# Fitting a helical minibinder to a Brachyspira HDIG domain protein

The site on this HDIG domain protein from Brachyspira mixes two kinds of chemistry. Its helices and loops present oily side chains, which favor burial, close to charged and polar groups, which are costly to take out of water unless they find a new partner. An 85-residue minibinder has to accommodate both from a fairly rigid helical frame.

The structures and effects described here come from a computed model, and although plausible, none has been checked by experiment.

Target sequence: MGKRYKDDEMRKIILENDNKEYPNYITGALLHARVSSIITEKEFSITDKEILNAIESHTVGHRNMTMLEKIIYAADYLEPTRNIPAADKIREKIFTDFDNAFLEVVLESINFVLSKKQYLSDKTIELYNSLVIK

Starting binder: MSRPRKVLSMALQLGLKVNPKLAFAALQTTALIVLPEYLLKNPKKAKEYNKRVQKLAKKYKKKGLTEESVRELHEKMAEILDELQ

In silico complex, binder last:
């Protein structure tokens, strides 16, 4: 009874709402983020696009993220139940050096995806590149 | 401070470094996504929390967003967390 959404269920929700199908190699993280945004808008009547975009981006990001989007992305990674030694170090820095701490969150997110041999989203690559091109 | 409260506090403090309006959005968005999905173990409690927080956020948006009112909102959100555990 306590069932998490399966990829097929998320794909169906997105198809019905957006009339869009994602390729099979798209990971559950992207699907989850879009479904979360759809449910937020429909279930809680949230129409603020800045909020909905931050929800949609919170797992893979995109280039030129807003500060809201960055905060939510970082909060998702740094969630306290995540027992990762790198997260403890980042939690110490994020209030004093946000830009460098956020880059570290993105790097750790990429390292995690690679360690699991999962598809690395082009959006995550674009996010990373946007942070290092200055 | 409990782990869910730490995430709310992080969102508040990072948002307030910019302005109260962003801090308000960060608190609201954190409640909608991060806290219920990862920190509350019961989906019914997660939905109840989001519903109560959304109602509360609407009230504070109408009253006006200052550092003081957004900090008050944060405290009330934390109280609801304690109630729902």
């Amino acid at each position: 009874m306590g069932k998490r959404y399966k990829d097929d269920e998320m794909r169906k929700i997105i198809l019905e709402n957006d009339n869009k199908e994602y390729p099979n190699y798209i990971t559950g993280a992207l699907l989850h983020a879009r479904v979360s945004s759809i449910i937020t808008e429909k279930e809680f009547s949230i129409t603020d696009k800045e909020i909905l975009n931050a929800i949609e981006s919170h797992t893979v990001g995109h280039r030129n993220m807003t500060m809201l989007e960055k905060i939510i992305y970082a909060a998702d990674y740094l969630e306290p139940t995540r027992n990762i030694p790198a997260a403890d170090k980042i939690r110490e820095k994020i209030f004093t050096d946000f830009d460098n701490a956020f880059l570290e969150v993105v790097l750790e997110s990429i390292n995690f995806v690679l360690s699991k041999k999962q598809y690395l989203s082009d959006k995550t690559i674009e996010l990373y590149n946007s942070l290092v091109i200055k | 401070m409990s782990r869910p409260r730490k995430v709310l506090s992080m969102a508040l403090q990072l948002g307030l470094k910019v302005n109260p309006k962003l801090a308000f959005a960060a608190l609201q968005t954190t409640a909608l996504i991060v806290l219920p999905e990862y920190l509350l173990k019961n989906p019914k409690k997660a939905k109840e929390y989001n519903k109560r927080v959304q109602k509360l956020a609407k009230k504070y948006k109408k009253k006006g967003l200052t550092e003081e009112s957004v900090r008050e909102l944060h405290e009330k959100m934390a109280e609801i967390l304690d109630e729902l555990q």

Each mutant carries one mutation in the working design, meaning the best binder so far.

## The early turns of helix 2

Would you expect L22M to loosen the binder's hold on the target? No, the predicted hold is about the same. Binder L22 rests against target M67 and L68, and methionine keeps both while reaching target I71. One flexible, oily side chain seems able to stand in for another, but the added contact brings no clear benefit, so leucine stays.

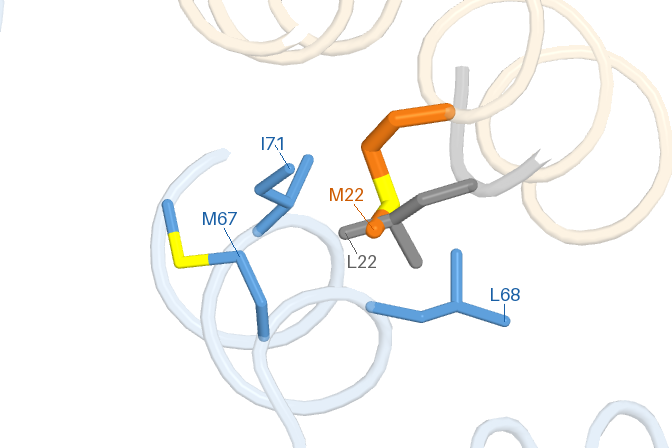
Binder mutation L22M, with the old side chain in gray, the new one in orange, and target M67, L68 and I71 in blue. Here and below, any dashes link polar atoms that lie close in one sampled model; only those that persist from model to model count as bonds in the text.

Would A26M tighten or loosen the grip on the target? It is predicted to loosen it greatly. Binder A26, a turn farther along helix 2, sets its methyl group against target I71. The mutant cannot be placed reliably on the target, so its contacts are unknown. A reasonable inference is that the gap is too narrow for methionine. Alanine is kept.

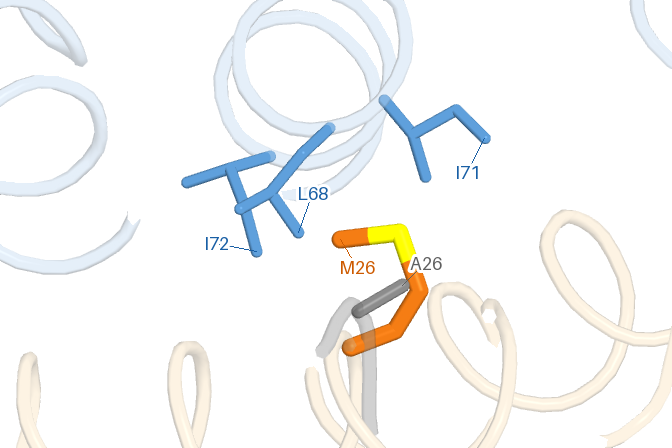
Binder mutation A26M beside target L68, I71 and I72.

Can you tell whether L22F compromises binding? It does, according to the prediction. Phenylalanine meets target M67 and L68 just as leucine does, while the distant binder Q54 loses touch with target I46. The local contacts do not explain the drop, although a rigid ring may sit less comfortably here than leucine or methionine. The mutation is set aside.

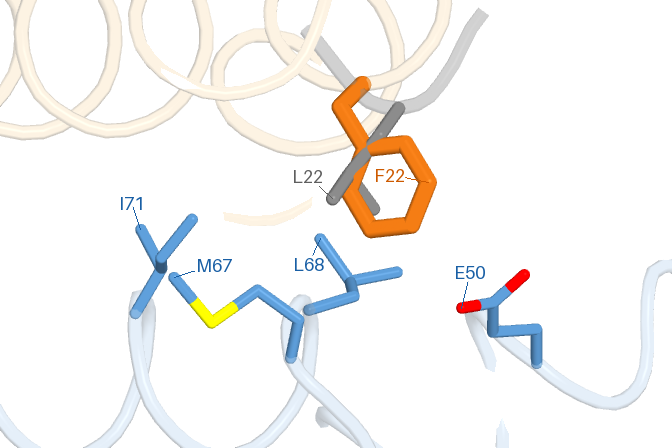
Binder mutation L22F with target E50, M67, L68 and I71.

## The flanks of the interface

Is K51D likely to harm binding? No, it is expected to be neutral. Binder K51, on helix 3, only grazes target F44, and aspartate makes no lasting contact. Binder M10 also parts from target F95, at no evident cost. Reversing a charge probably matters little so far out on the rim, and the lysine remains.

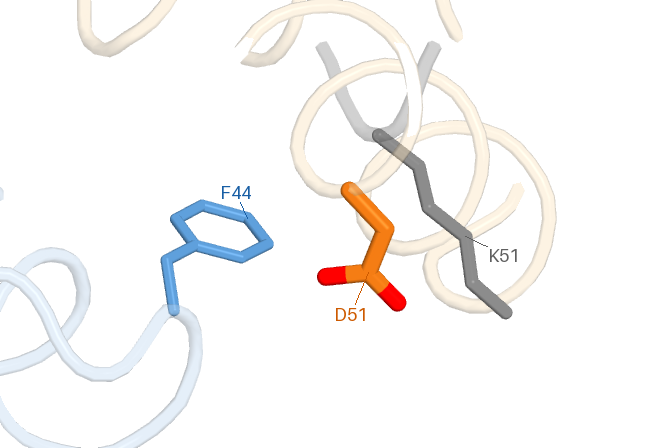
Binder mutation K51D near target F44.

What is the likely effect of L39Y? A gain in predicted binding. Binder L39, late in helix 2, merely brushes target P80 and T81, whereas tyrosine lies against a different patch, target I39 and E43. Its broad ring and polar tip plausibly suit this boundary between oily and acidic residues.

Elsewhere, binder R3 meets target E79, binder M10 meets target R91, and the backbone of binder L32 forms a hydrogen bond with target T40. These scattered changes suggest that the whole binder settles differently. Y39 joins the working design.

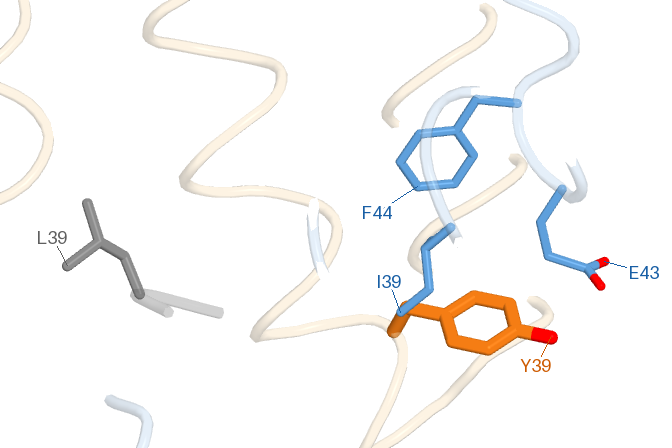
Binder mutation L39Y with target I39, E43 and F44, the earlier binder overlaid on the new pose.

Where does the L32N mutant land relative to the working design? On par with it, in the model. Binder L32, midway along helix 2, touches target T40 and I46. Asparagine gives up I46 but keeps the packing and backbone hydrogen bond with T40. Binder Y39 and Q54 pick up contacts with target F44, which may offset the loss. Leucine is retained.

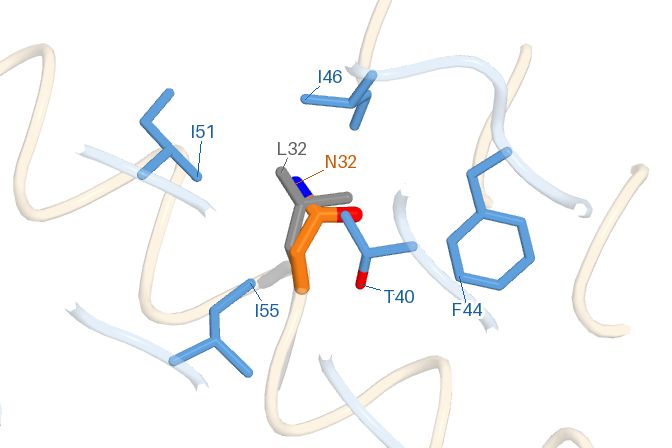
Binder mutation L32N among target T40, F44, I46, I51 and I55.

Would you expect K6H to weaken the hold on the target? No, the computed hold hardly changes. Binder K6, on helix 1, leans on target loop residues P80 and T81. Histidine does the same and adds target E79, so a full positive charge seems unnecessary at this spot. The working design keeps its lysine.

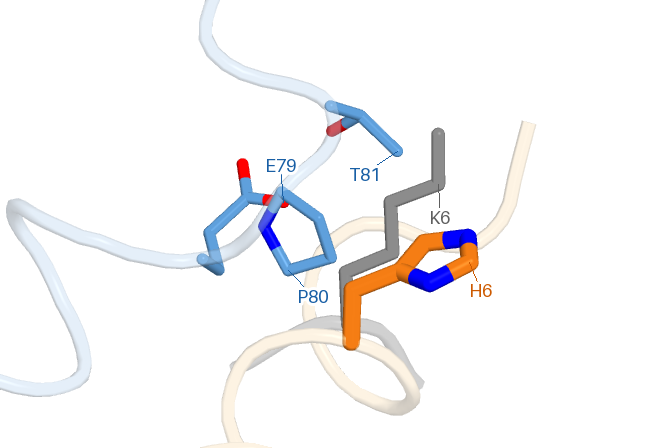
Binder mutation K6H against target E79, P80 and T81.

Would L40K tighten or loosen the grip? Neither, the model suggests. Binder L40 makes only glancing contacts with the target, including M10, I13 and I39. Lysine reaches target Y5 and forms a salt bridge with target E9. Such pairs often gain little because water already serves both charges well, which may be the case here. The mutation is not adopted.

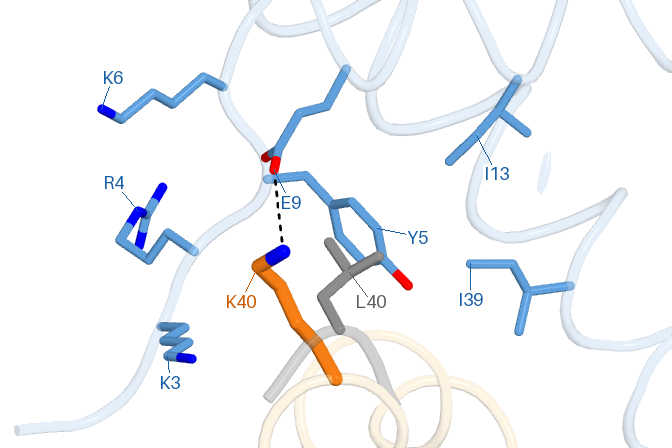
Binder mutation L40K with nearby target residues, including Y5, E9, I13 and I39.

## Along the binding face of helix 2

Does L22R compromise binding? Yes, predicted binding suffers. In the working design, binder L22 covers target M67, L68 and I71. Arginine abandons that oily patch for a salt bridge with target E50, and binder helix 1 loses contacts with target R91 and A75. The charge pair apparently cannot repay the lost hydrophobic packing, so leucine stays.

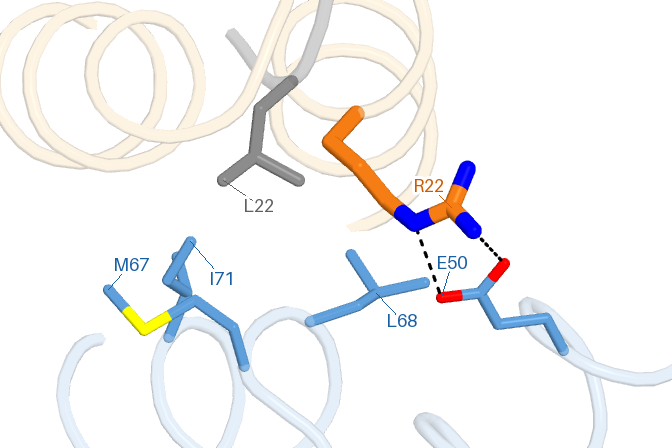
Binder mutation L22R with target E50, M67, L68 and I71.

Is I33A likely to be harmful? Yes, it is predicted to weaken binding. Binder I33 fits against target I55 and H58, but alanine reaches only I55. Its neighbors slip too, with binder L32 leaving target T40 and binder E37 no longer pressing on target H32. Bulk at this position probably helps seat the middle of the helix, and isoleucine is kept.

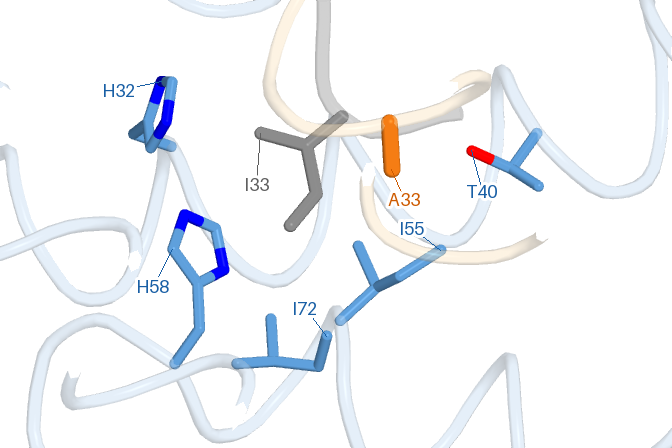
Binder mutation I33A among target H32, T40, I55, H58 and I72.

What is Q28P likely to do? It makes no real change to modelled binding. Binder Q28 touches target I51, while proline finds no stable partner. Contacts shift around it: binder T29 leaves target I51 and the hydrogen bond to target T40 goes, but binder L32 and I33 gain target I55 and I72, respectively. Proline usually strains a helix, and this repacking may compensate. Glutamine remains.

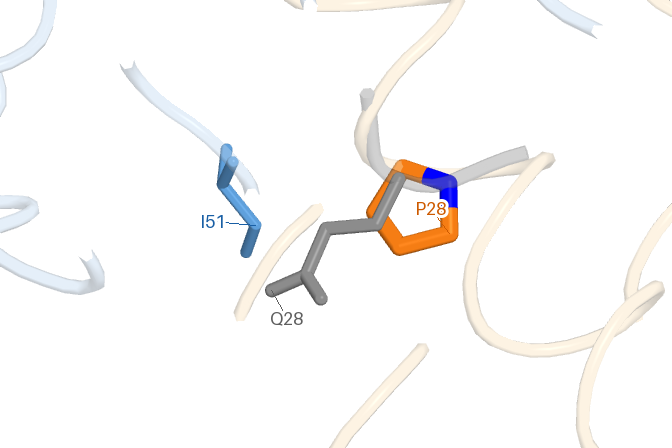
Binder mutation Q28P beside target I51.

Where does the P36A mutant stand against the working design? Above it, in predicted binding. Binder P36 sits against target S36, I39 and F44. Alanine keeps S36 and I39, while binder Y39 and A46 take over the contact with F44. Binder T29 also gains target I55, although the backbone hydrogen bond from binder L32 to target T40 disappears.

Alanine restores the backbone NH group that proline lacks and takes up less room, so it may let the helix and its neighbors settle more snugly. A36 is carried forward along with Y39.

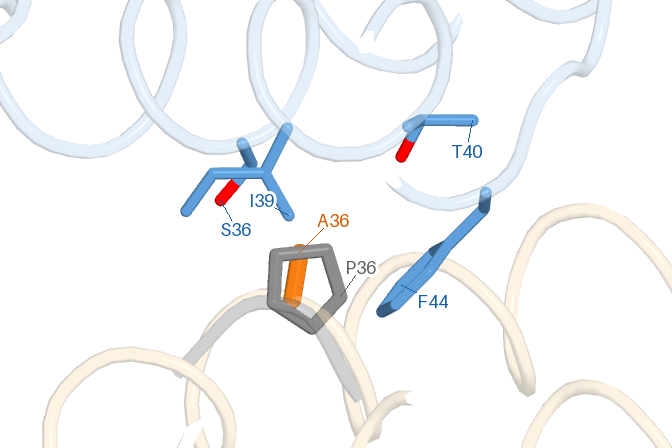
Binder mutation P36A with target S36, I39, T40 and F44.

## Helix 1 and the far end of helix 2

Would you expect L14M to loosen the hold? No, it is predicted to stay much the same. Binder L14 nestles among target I71, A75, I94 and F95. Methionine keeps them all and adds target A74, but binder K17 loses its hydrogen bond to the backbone of target F95. This hydrophobic pocket seems to accept either side chain, and leucine is retained.

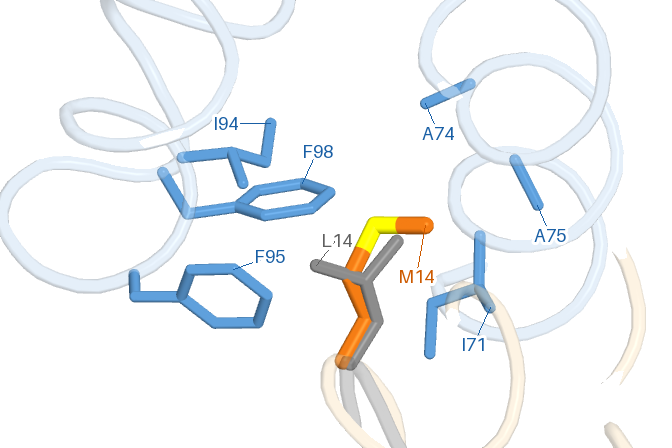
Binder mutation L14M among target I71, A74, A75, I94, F95 and F98.

With binder A36 in place, would L40K tighten or loosen the grip? Neither, by the prediction. Leucine skims target M10, I13, V35 and I39, and lysine again finds target Y5, this time without the salt bridge. The similar outcome with and without that bridge suggests that this position contributes little. The working design is unchanged.

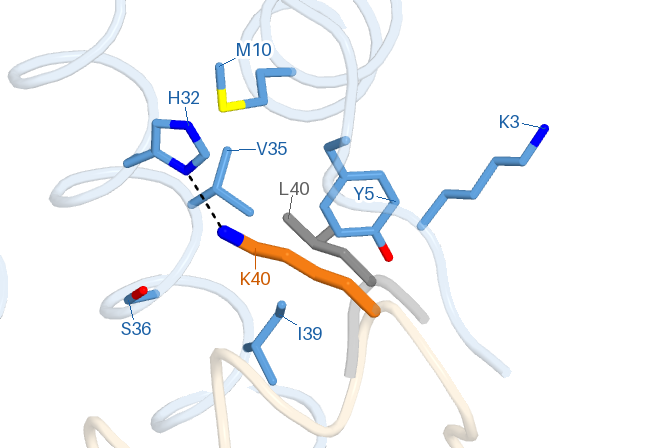
Binder mutation L40K with nearby target residues, including Y5, M10, V35 and I39.

## The central turns of helix 2

Can you tell whether Q28F compromises binding? It does not, as computed binding is intact. Phenylalanine keeps glutamine's contact with target I51 and extends to target I46. Binder Q54 gains a hydrogen bond to the backbone of target F44, but binder Y39 and A46 let go of that residue, and binder M10 leaves target F95. Gains and losses may cancel, and glutamine stays.

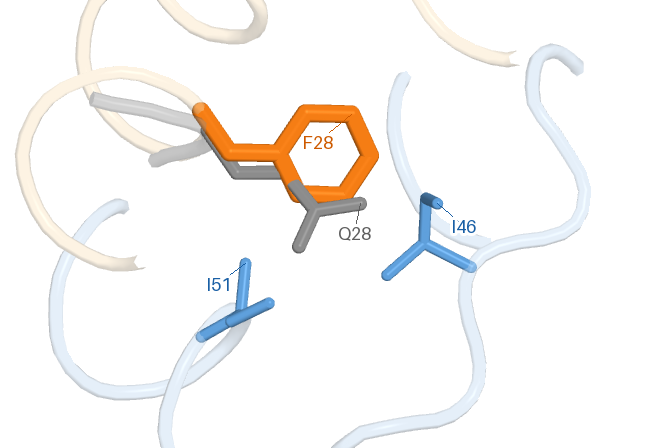
Binder mutation Q28F beside target I46 and I51.

Is L32Q likely to hurt binding? No, the prediction is neutral. Glutamine touches target T40 and I46 as leucine does. Binder Q54 gains a hydrogen bond to the backbone of target F44, while binder T29 loses target I55. Together with the asparagine result, this suggests that the position need not be hydrophobic. Leucine nonetheless remains.

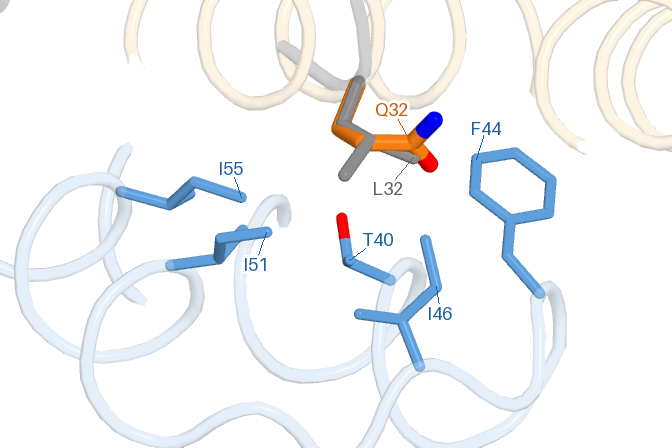
Binder mutation L32Q among target T40, F44, I46, I51 and I55.

What is the likely effect of I33Y? No real change in predicted binding. Tyrosine preserves isoleucine's contacts with target I55 and H58, adds target I72 and D76, and forms a hydrogen bond with that aspartate. Binder Q54 meanwhile loses target I46. The cost of stripping water from the polar groups may absorb the benefit, and the mutation is not kept.

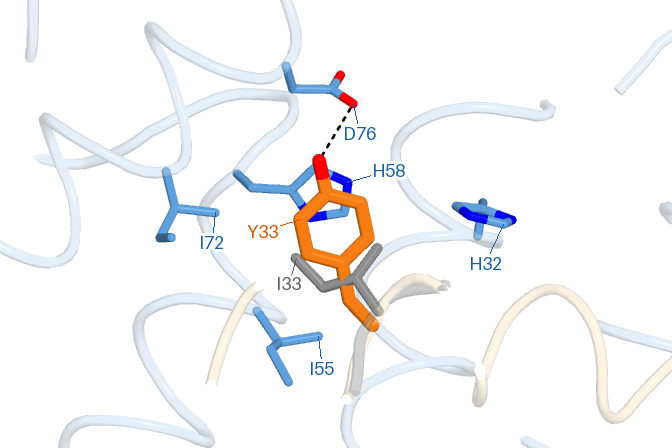
Binder mutation I33Y with target H32, I55, H58, I72 and D76.

Where does the A26R mutant land relative to the working design? Far below it, in the model. Binder A26 now lies only lightly against target L68, I71 and I72. Arginine presses on all of them and forms a hydrogen bond with the backbone of I71, but binder R3 loses its packing against target E79 and binder Q28 leaves target I51. As with methionine, a long side chain probably wedges the partners out of alignment. Alanine stays.

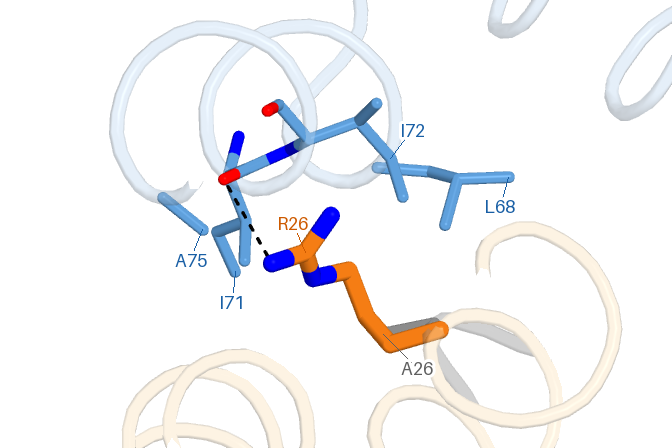
Binder mutation A26R beside target L68, I71, I72 and A75.

## The whole interface

The best design overall carries L39Y and P36A, and its predicted binding is far better than that of the starting binder.

Final binder: MSRPRKVLSMALQLGLKVNPKLAFAALQTTALIVLAEYYLKNPKKAKEYNKRVQKLAKKYKKKGLTEESVRELHEKMAEILDELQ

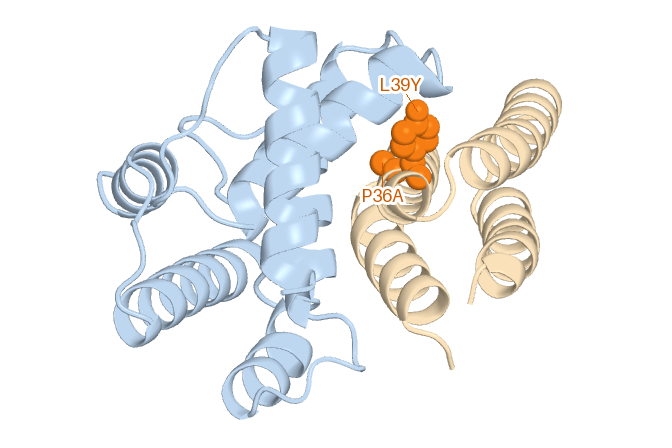
The final complex, with the target in pale blue, the binder in pale orange, and the side chains changed by L39Y and P36A as orange spheres.

In this confidently modelled complex, binder M10 and L14 on helix 1 cover the hydrophobic surface around target A75 and F95. Helix 2 supplies a long strip of contacts through L22, T29, I33, A36 and Y39, and helix 3 closes over target F44 and I46. Polar links join binder R3 to target D76 and E79, binder E37 to target H32, and binder K47 to target E43, though no mutant tests them directly.

On the binder, the predictions favor leucine or methionine at positions 14 and 22, and a substantial side chain such as isoleucine or tyrosine at 33. They favor a small residue at 26, alanine over proline at 36, and tyrosine over leucine at 39, where the target turns from oily to acidic. Binder positions 6, 28, 32, 40 and 51 tolerate the replacements tried.

Above all, the predictions argue against long side chains at binder position 26, and also against phenylalanine or arginine at 22 and trimming 33 to alanine. They favor side chains that fit the available space and keep the target's oily patches covered, while an extra salt bridge or hydrogen bond is no assurance of a gain.